A nanobody against a NADAR domain-containing protein

We begin with an aspartate on a helix of our target, the NADAR domain-containing protein of Didymodactylos carnosus. In the starting design, polar side chains from the nanobody's CDR2 loop gathered around it.

The target sequence was: MGGPGIIDGQPHTETDNFQKCSFKIKDIEYYSAENYFQAQKATNPQDHDRVRQSGCGADVWMAGSGIKLRPDWESVKVQVMYEGNKAKFDQNPNYAEQLKNSKGRVTFAVSSPFWNKWNGLIMERIRAEIRQNGKEDEETAKEIKAKMDKYKEEN

The starting nanobody was: EVQLLESGGGEVQPGGSLRLSCAASGFTFSDYALSWYRQAPGKQREWVSVISSNGNTGYAESVKGRFTISRDNAKNTLYLQMSSLRAEDTAVYYCARHSASGSPHFVESWGQGTLVTVKP

In silico complex, binder last:
């Protein structure tokens, strides 16, 4: 969802959910955070595998747009985007280092208002969790996790 | 330098057809997703169609079944075949190149546009 985030006036490609970047969750390989996000919409393993292997970028976005959604999708979609991105940064040290070295708010502008908000919060949470620099990072991660938990409870 | 140059616009009767072309240069054409957008007078620019680097296509509901996007990687050219044209299709049509990541929501480069007018 959307292009790269902006931090201190600069585009940060490591924050782009569509950026090709391989990672595994439960021994299944995904080729971008967007591939994980779109595949998690699936109600069955066949749709899941077809979507995750559909390609990256526009291909995975189009593949995920055509499948039957799991009934709880609205409640879990923010957490799913976090899970894919967390695994991406945990398993890709070059991207983790770029995010850790950035300073300031992470803003998105090219997606919907919903995803511009949540992508920014997700990246700020992940940056705090991987950097772990004192009480400020601890409080940031806890605050954003609480907002994400509240979203899931209310949807 | 990335360049996108549209051509093929013009005036057409309702129900008629036009084929738009976008000549691309300054990048490895086959690596990028490309789109057509359009902007009617007084309205916001809207997405029309996308073609991925692998050739898979998507369309806005308002044009599905009437417009066909295609690409010729050997000629570095993007096409939009428009048929069954309607007055509401009147707009400036823009060629767009997406980012290297292929996000359908992020356009890195725009053409200058070509005008399509469907006579009332």

All the structures and binding effects here were computed, and only experiments could confirm them. Numbering runs sequentially along each chain, without an antibody scheme.

That aspartate was the target's Asp59, and its helical neighbours included Ala58, Trp61 and Met62. The binder's CDR3 reached from there to target loops carrying Pro4, Asp16, Phe18 and Val110. Each mutant was made from, and compared with, the best design so far, which I will call the baseline.

We start with a change to the binder's CDR2: p.Ser52Lys. The serine had hydrogen-bonded to target Asp59. The predicted outcome for binding was a steep decline. The mutant could not be placed reliably on the target. Despite its complementary charge, lysine was probably too long to replace a closely held hydroxyl.

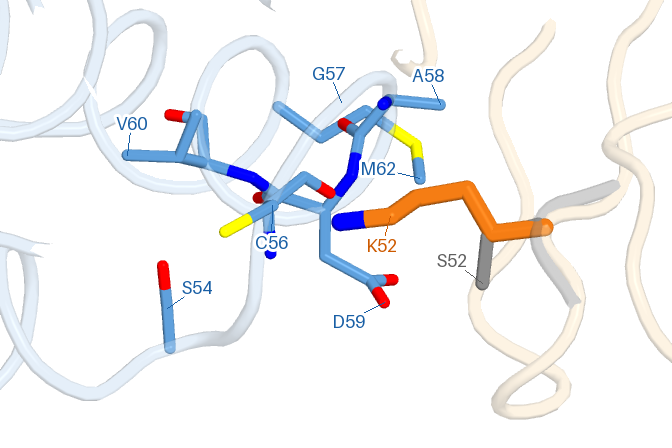
The p.Ser52Lys substitution overlaid on the earlier design's pose near target Ala58, Asp59 and Met62, with the old side chain gray, the new one orange and target residues blue. Only one of the repeated predictions is pictured each time, with dashes for its possible hydrogen bonds; only those that persist from model to model count as bonds in the text.

Next came p.Val50Leu + p.Asn54Ser, both in CDR2. The valine had grazed target Ala58 and Met62, and the asparagine had hydrogen-bonded to Asp59. In the presence of this pair, predicted binding appeared enhanced, and the mutant became the baseline. Binder Leu50 now rested against Ala58 and Met62, while Ser54 kept the bond to Asp59. Leucine's longer reach may have helped, although the two effects were not separated.

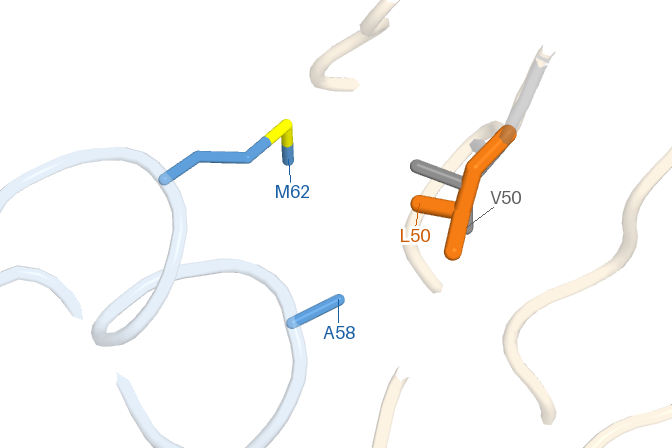
The p.Val50Leu substitution beside target Ala58 and Met62.

In CDR3, p.Ser101Trp replaced a serine that hydrogen-bonded to target Asp16 and lay against Phe18. Under this variant, interaction was predicted to be strongly disfavoured. The tryptophan met target Cys56 instead, and the binder's Gly102 and Ser103 lost their bonds to the target backbone, suggesting that the bulky ring displaced the loop.

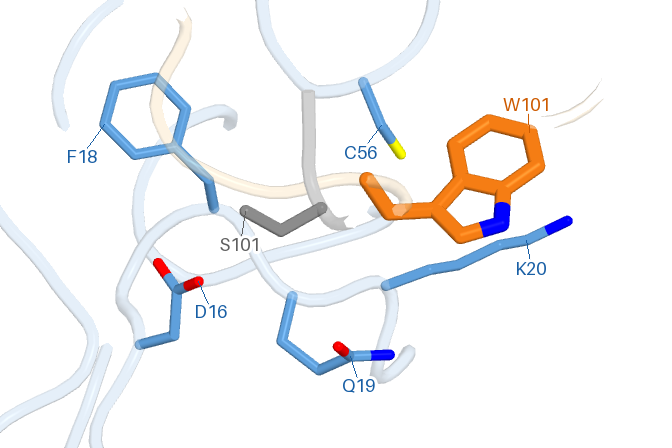
The p.Ser101Trp substitution with target Asp16, Phe18 and Cys56.

A double change followed: p.Ser54Lys + p.Ser103Ile. The first serine had bonded to target Asp59, while the second, in CDR3, had bonded to the backbone of target Gly2 and touched Phe18. The computed outcome was a large decline in binding. No dependable arrangement of the complex emerged. Both substitutions removed a small hydrogen-bonding group, and either could have been responsible.

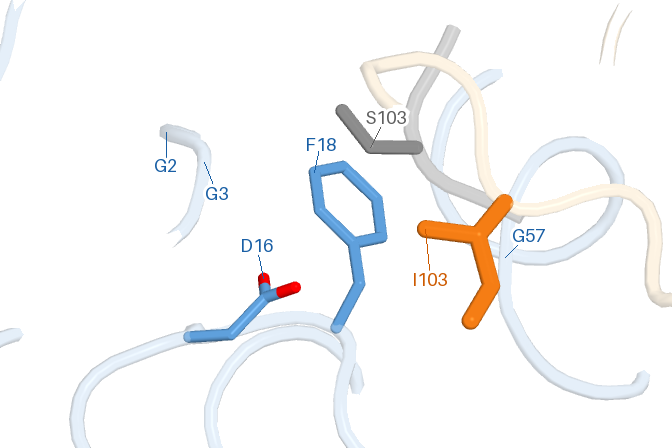
The p.Ser103Ile substitution near target Gly2, Gly3 and Phe18.

With p.Ser103Leu, only the serine contacting target Gly2 and Phe18 changed. In its presence, modelled binding appeared greatly diminished. The binder's placement was again uncertain, but a branched hydrocarbon would plausibly be a poor partner for exposed backbone.

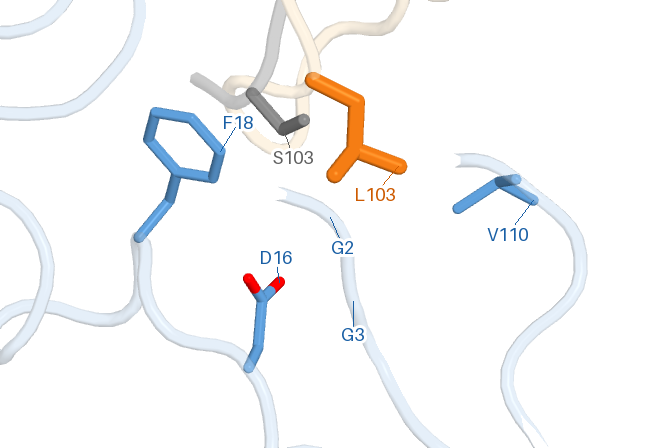
The p.Ser103Leu substitution among target Gly2, Gly3 and Phe18.

The pair p.Leu50Val + p.Phe106Ile altered the leucine lying on target Ala58 and Met62 and a CDR3 phenylalanine lying on Pro4 and Val110. Under this variant, interaction was expected to be heavily disfavoured. There was no trustworthy complex to inspect. Since the starting design had docked with valine, losing the aromatic ring is a suspect, though it was never tested alone.

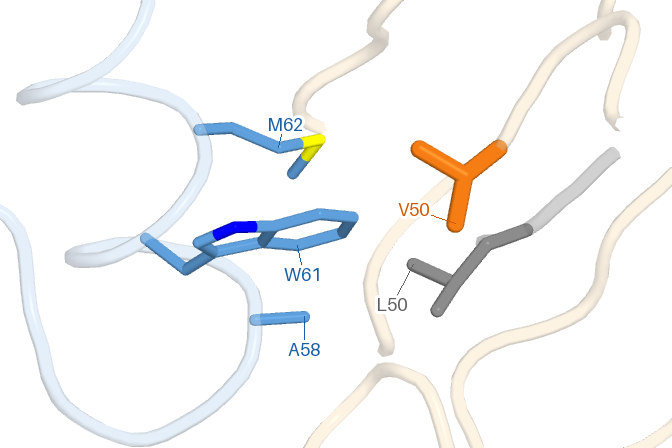
The p.Leu50Val substitution beside target Ala58, Trp61 and Met62.

Two changes were then made in CDR3: p.Ser101Gly + p.Phe106Trp. The serine had engaged target Asp16 and Phe18, and the phenylalanine Pro4 and Val110. The predicted outcome was a sharp decline. Tryptophan kept the same partners, but glycine only brushed target Phe18 and Gly57, and binder Gly102 lost its backbone bond to target Ala58. A looser loop, a larger ring, or both may have been to blame.

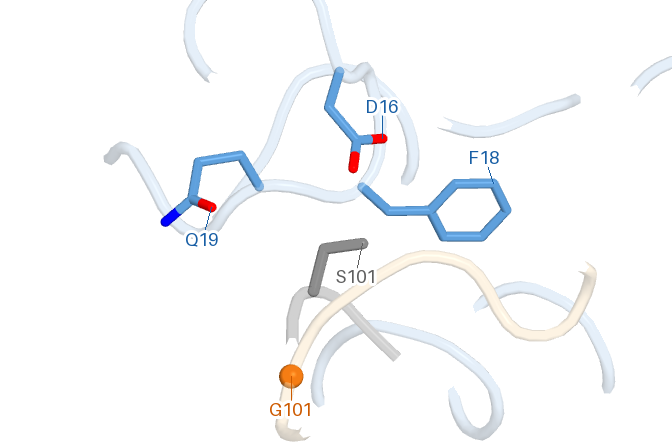
The p.Ser101Gly substitution with target Asp16, Phe18 and Gln19.

The mutant p.Ser103Asn returned to the serine that bonded to the target's Gly2 backbone and touched Phe18. With asparagine present, computed binding appeared enhanced, and the substitution joined the baseline. The new residue bonded to the backbone of target Gly3 and stayed against Phe18, although binder His105 let go of target Met1 and Gly2. The slightly longer amide perhaps met the backbone with better geometry.

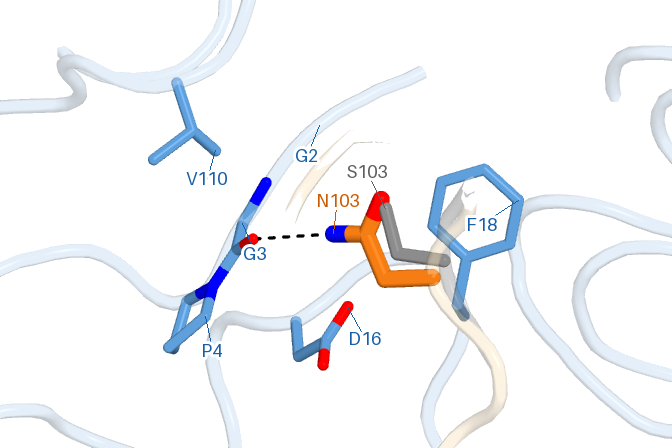
The p.Ser103Asn substitution near target Gly2, Gly3 and Phe18.

On this background, p.Ser101Trp again replaced the serine contacting target Asp16 and Phe18. Under this variant, modelled interaction was strongly disfavoured. Tryptophan both bonded to and pressed against Asp16, and binder Asn103 gained a bond there too. Those contacts do not readily explain the result, though losing the packing on Phe18 may have mattered.

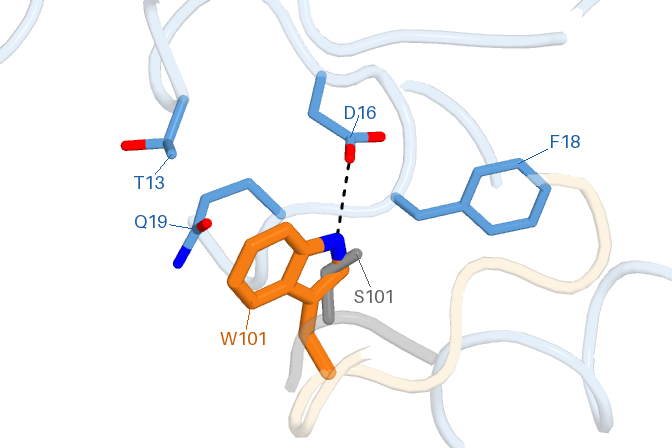
The p.Ser101Trp substitution with target Thr13, Asp16 and Phe18.

Back in CDR2, a change was made at a glycine that scarcely reached target Met62: p.Gly58Lys. The predicted outcome for binding was an improvement, and this became the baseline. The lysine lay against target Trp61 and Met62, and that methionine now touched binder Asn56 in place of Leu50. Lysine's long hydrocarbon stem probably covered nonpolar surface that glycine had left open.

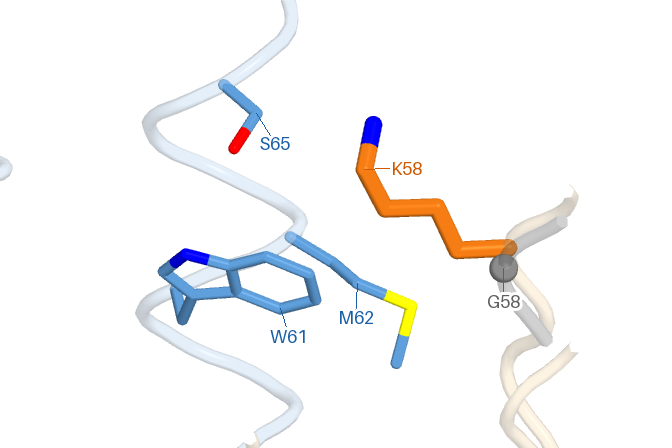
The p.Gly58Lys substitution beside target Trp61, Met62 and Ser65.

Then came p.Ser101Asp + p.Pro104Arg. The serine had contacted target Asp16 and Phe18, and the CDR3 proline had sat against Phe18 and Trp61. In the presence of both substitutions, predicted binding appeared severely diminished. No reliable binding geometry was found. Charge repulsion from Asp16, or a long charged chain crowding the aromatic rings, could each account for that.

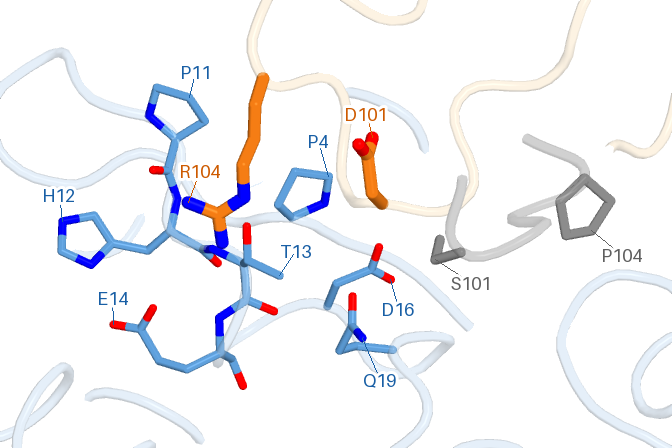
The p.Ser101Asp + p.Pro104Arg mutant overlaid on the earlier design's pose, with target Glu14, Asp16 and Gln19.

The single substitution p.Pro104Tyr replaced that same proline against target Phe18 and Trp61. Under this variant, interaction was computed to be much less favoured. Tyrosine touched both rings and even hydrogen-bonded to Trp61, but binder His105 lost its contact with that tryptophan. Proline's compact, rigid ring may have been shaping the loop for its neighbours.

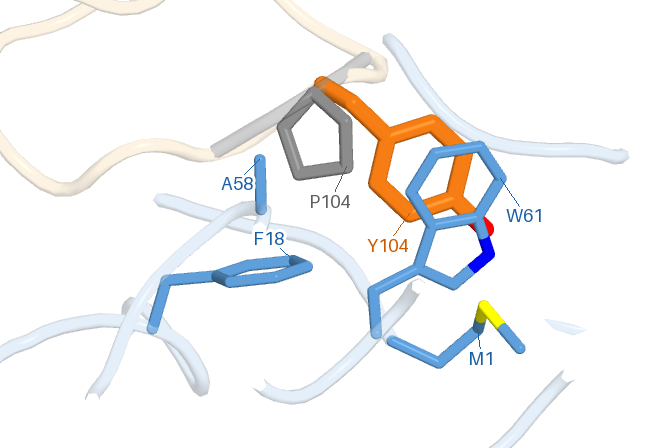
The p.Pro104Tyr substitution with target Phe18 and Trp61.

One residue along, the change was p.His105Leu. The histidine had also leaned on target Phe18 and Trp61. The predicted outcome was essentially no change, so the baseline kept histidine. Leucine only skimmed target Val110 and Ser111, and the contacts do not explain why leaving the aromatic pair cost so little.

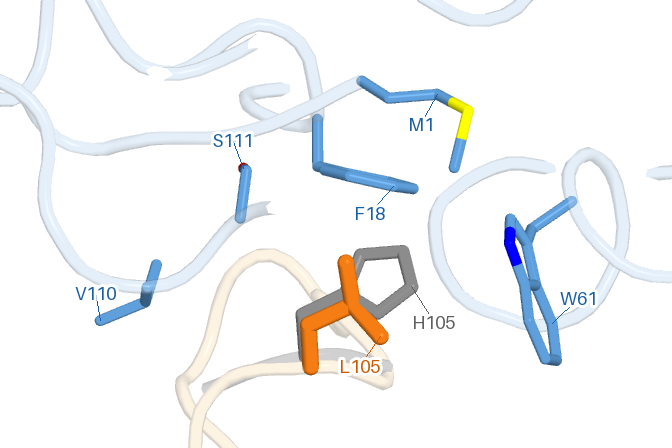
The p.His105Leu substitution among target Phe18, Trp61, Val110 and Ser111.

In CDR2, p.Leu50Ile exchanged the leucine resting on target Ala58 for its isomer. In its presence, modelled binding appeared largely unaffected, and leucine stayed. Isoleucine made glancing contact with target Ala58, Trp61 and Met62, while binder Asn56 lost touch with Met62. Similar nonpolar bulk seemed to serve about equally well.

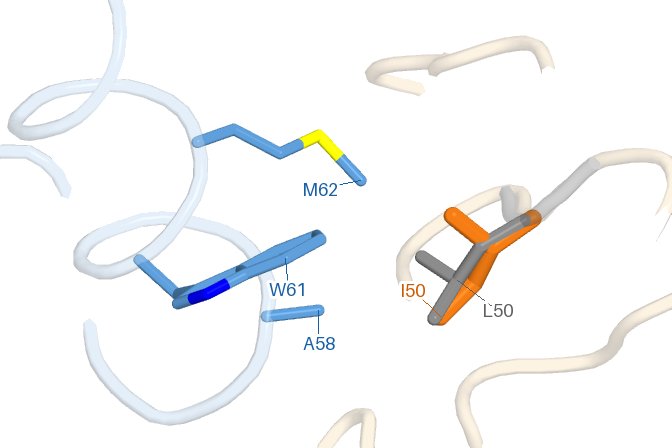
The p.Leu50Ile substitution beside target Ala58, Trp61 and Met62.

With p.Asn103Ser, the asparagine contacting the target's Gly3 backbone and Phe18 reverted to serine. Under this variant, interaction was predicted to be strongly disfavoured. Serine still touched Phe18, but now bonded through its own backbone to target Asp16. Binder Ser101 lost both Asp16 and Phe18, and Leu50 left target Ala58, suggesting that asparagine had helped keep the wider interface aligned.

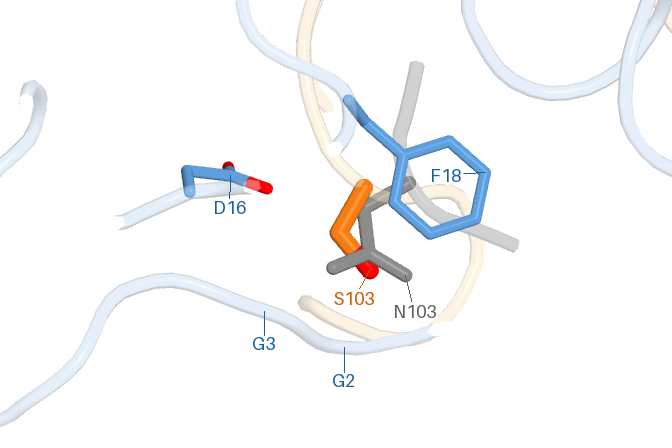
The p.Asn103Ser substitution near target Gly3, Asp16 and Phe18.

Another change was made to CDR3: p.Gly102Tyr. The glycine had formed a backbone-to-backbone hydrogen bond with target Ala58. The computed outcome was a large decline in binding. That bond survived and the ring reached target Lys20 and Gly57, but binder Leu50 lost its contact with Ala58. Accommodating a side chain so close to the target may have strained the loop.

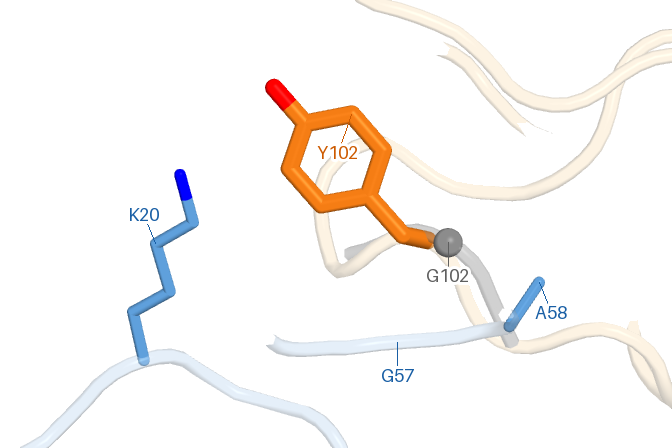
The p.Gly102Tyr substitution with target Lys20, Gly57 and Ala58.

On its own, p.Ser101Gly removed the side chain at the position engaging target Asp16 and Phe18. In its presence, predicted binding appeared diminished. Glycine made only faint contact with target Phe18 and Gly57. Binder Asn103 picked up a bond to Asp16, which apparently did not make up for the missing serine.

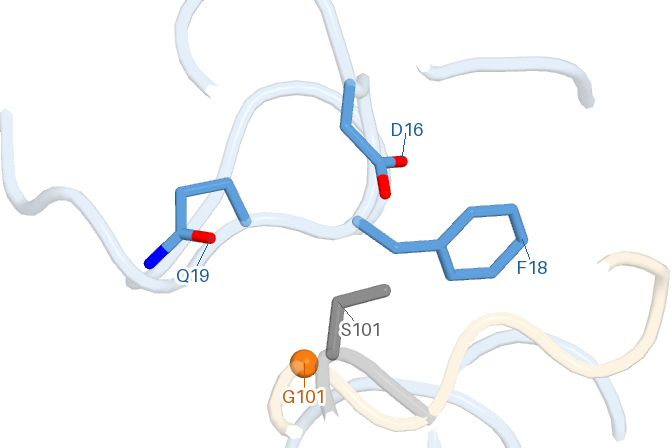
The p.Ser101Gly substitution near target Asp16, Phe18 and Gln19.

The mutant p.Asn103Arg replaced the asparagine that bonded to the target's Gly3 backbone and touched Phe18. Under this variant, interaction was expected to be heavily disfavoured. Arginine lay along target Gly3, Phe18 and Val110 and bonded to Ser111, but the backbone bond was gone. A well-placed short polar group seemed to matter more here than extra reach.

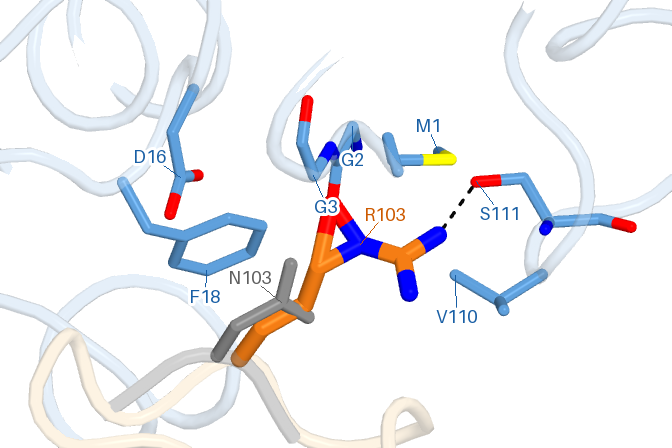
The p.Asn103Arg substitution among target Gly3, Phe18, Val110 and Ser111.

The best design of the series therefore carried p.Val50Leu + p.Asn54Ser + p.Gly58Lys + p.Ser103Asn. It ranked far above the start in predicted binding, and its interface was modelled with confidence.

Its sequence was: EVQLLESGGGEVQPGGSLRLSCAASGFTFSDYALSWYRQAPGKQREWVSLISSSGNTKYAESVKGRFTISRDNAKNTLYLQMSSLRAEDTAVYYCARHSASGNPHFVESWGQGTLVTVKP

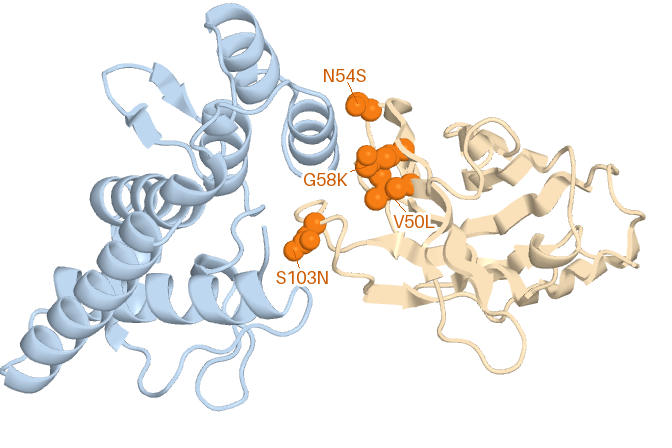
The whole final complex, with the target pale blue, the binder pale orange and side chains that differ from the start as orange spheres.

So what did this target want from a binder? In CDR2, the predictions favoured small polar side chains, Ser52, Ser54 and Asn56, around target Asp59. Beside them, they favoured leucine or isoleucine at binder position 50, near target Ala58, and a long lysine at binder position 58, across target Trp61 and Met62.

In CDR3, they favoured Ser101 for target Asp16, Gly102 for the Ala58 backbone, Asn103 for the Gly3 backbone, and Pro104 against Phe18 and Trp61. Binder Phe106 covered target Pro4 and Val110, though its contribution was never isolated, and position 105 accepted either histidine or leucine.

The predictions argued against lysine at binder position 52, large aromatic rings at 101, 102 or 104, glycine at 101, and exchanging Asn103 for a shorter, nonpolar or long charged side chain. Overall, they favoured a compact CDR3 with well-placed hydrogen bonds, and added bulk where CDR2 had fallen short of the helix.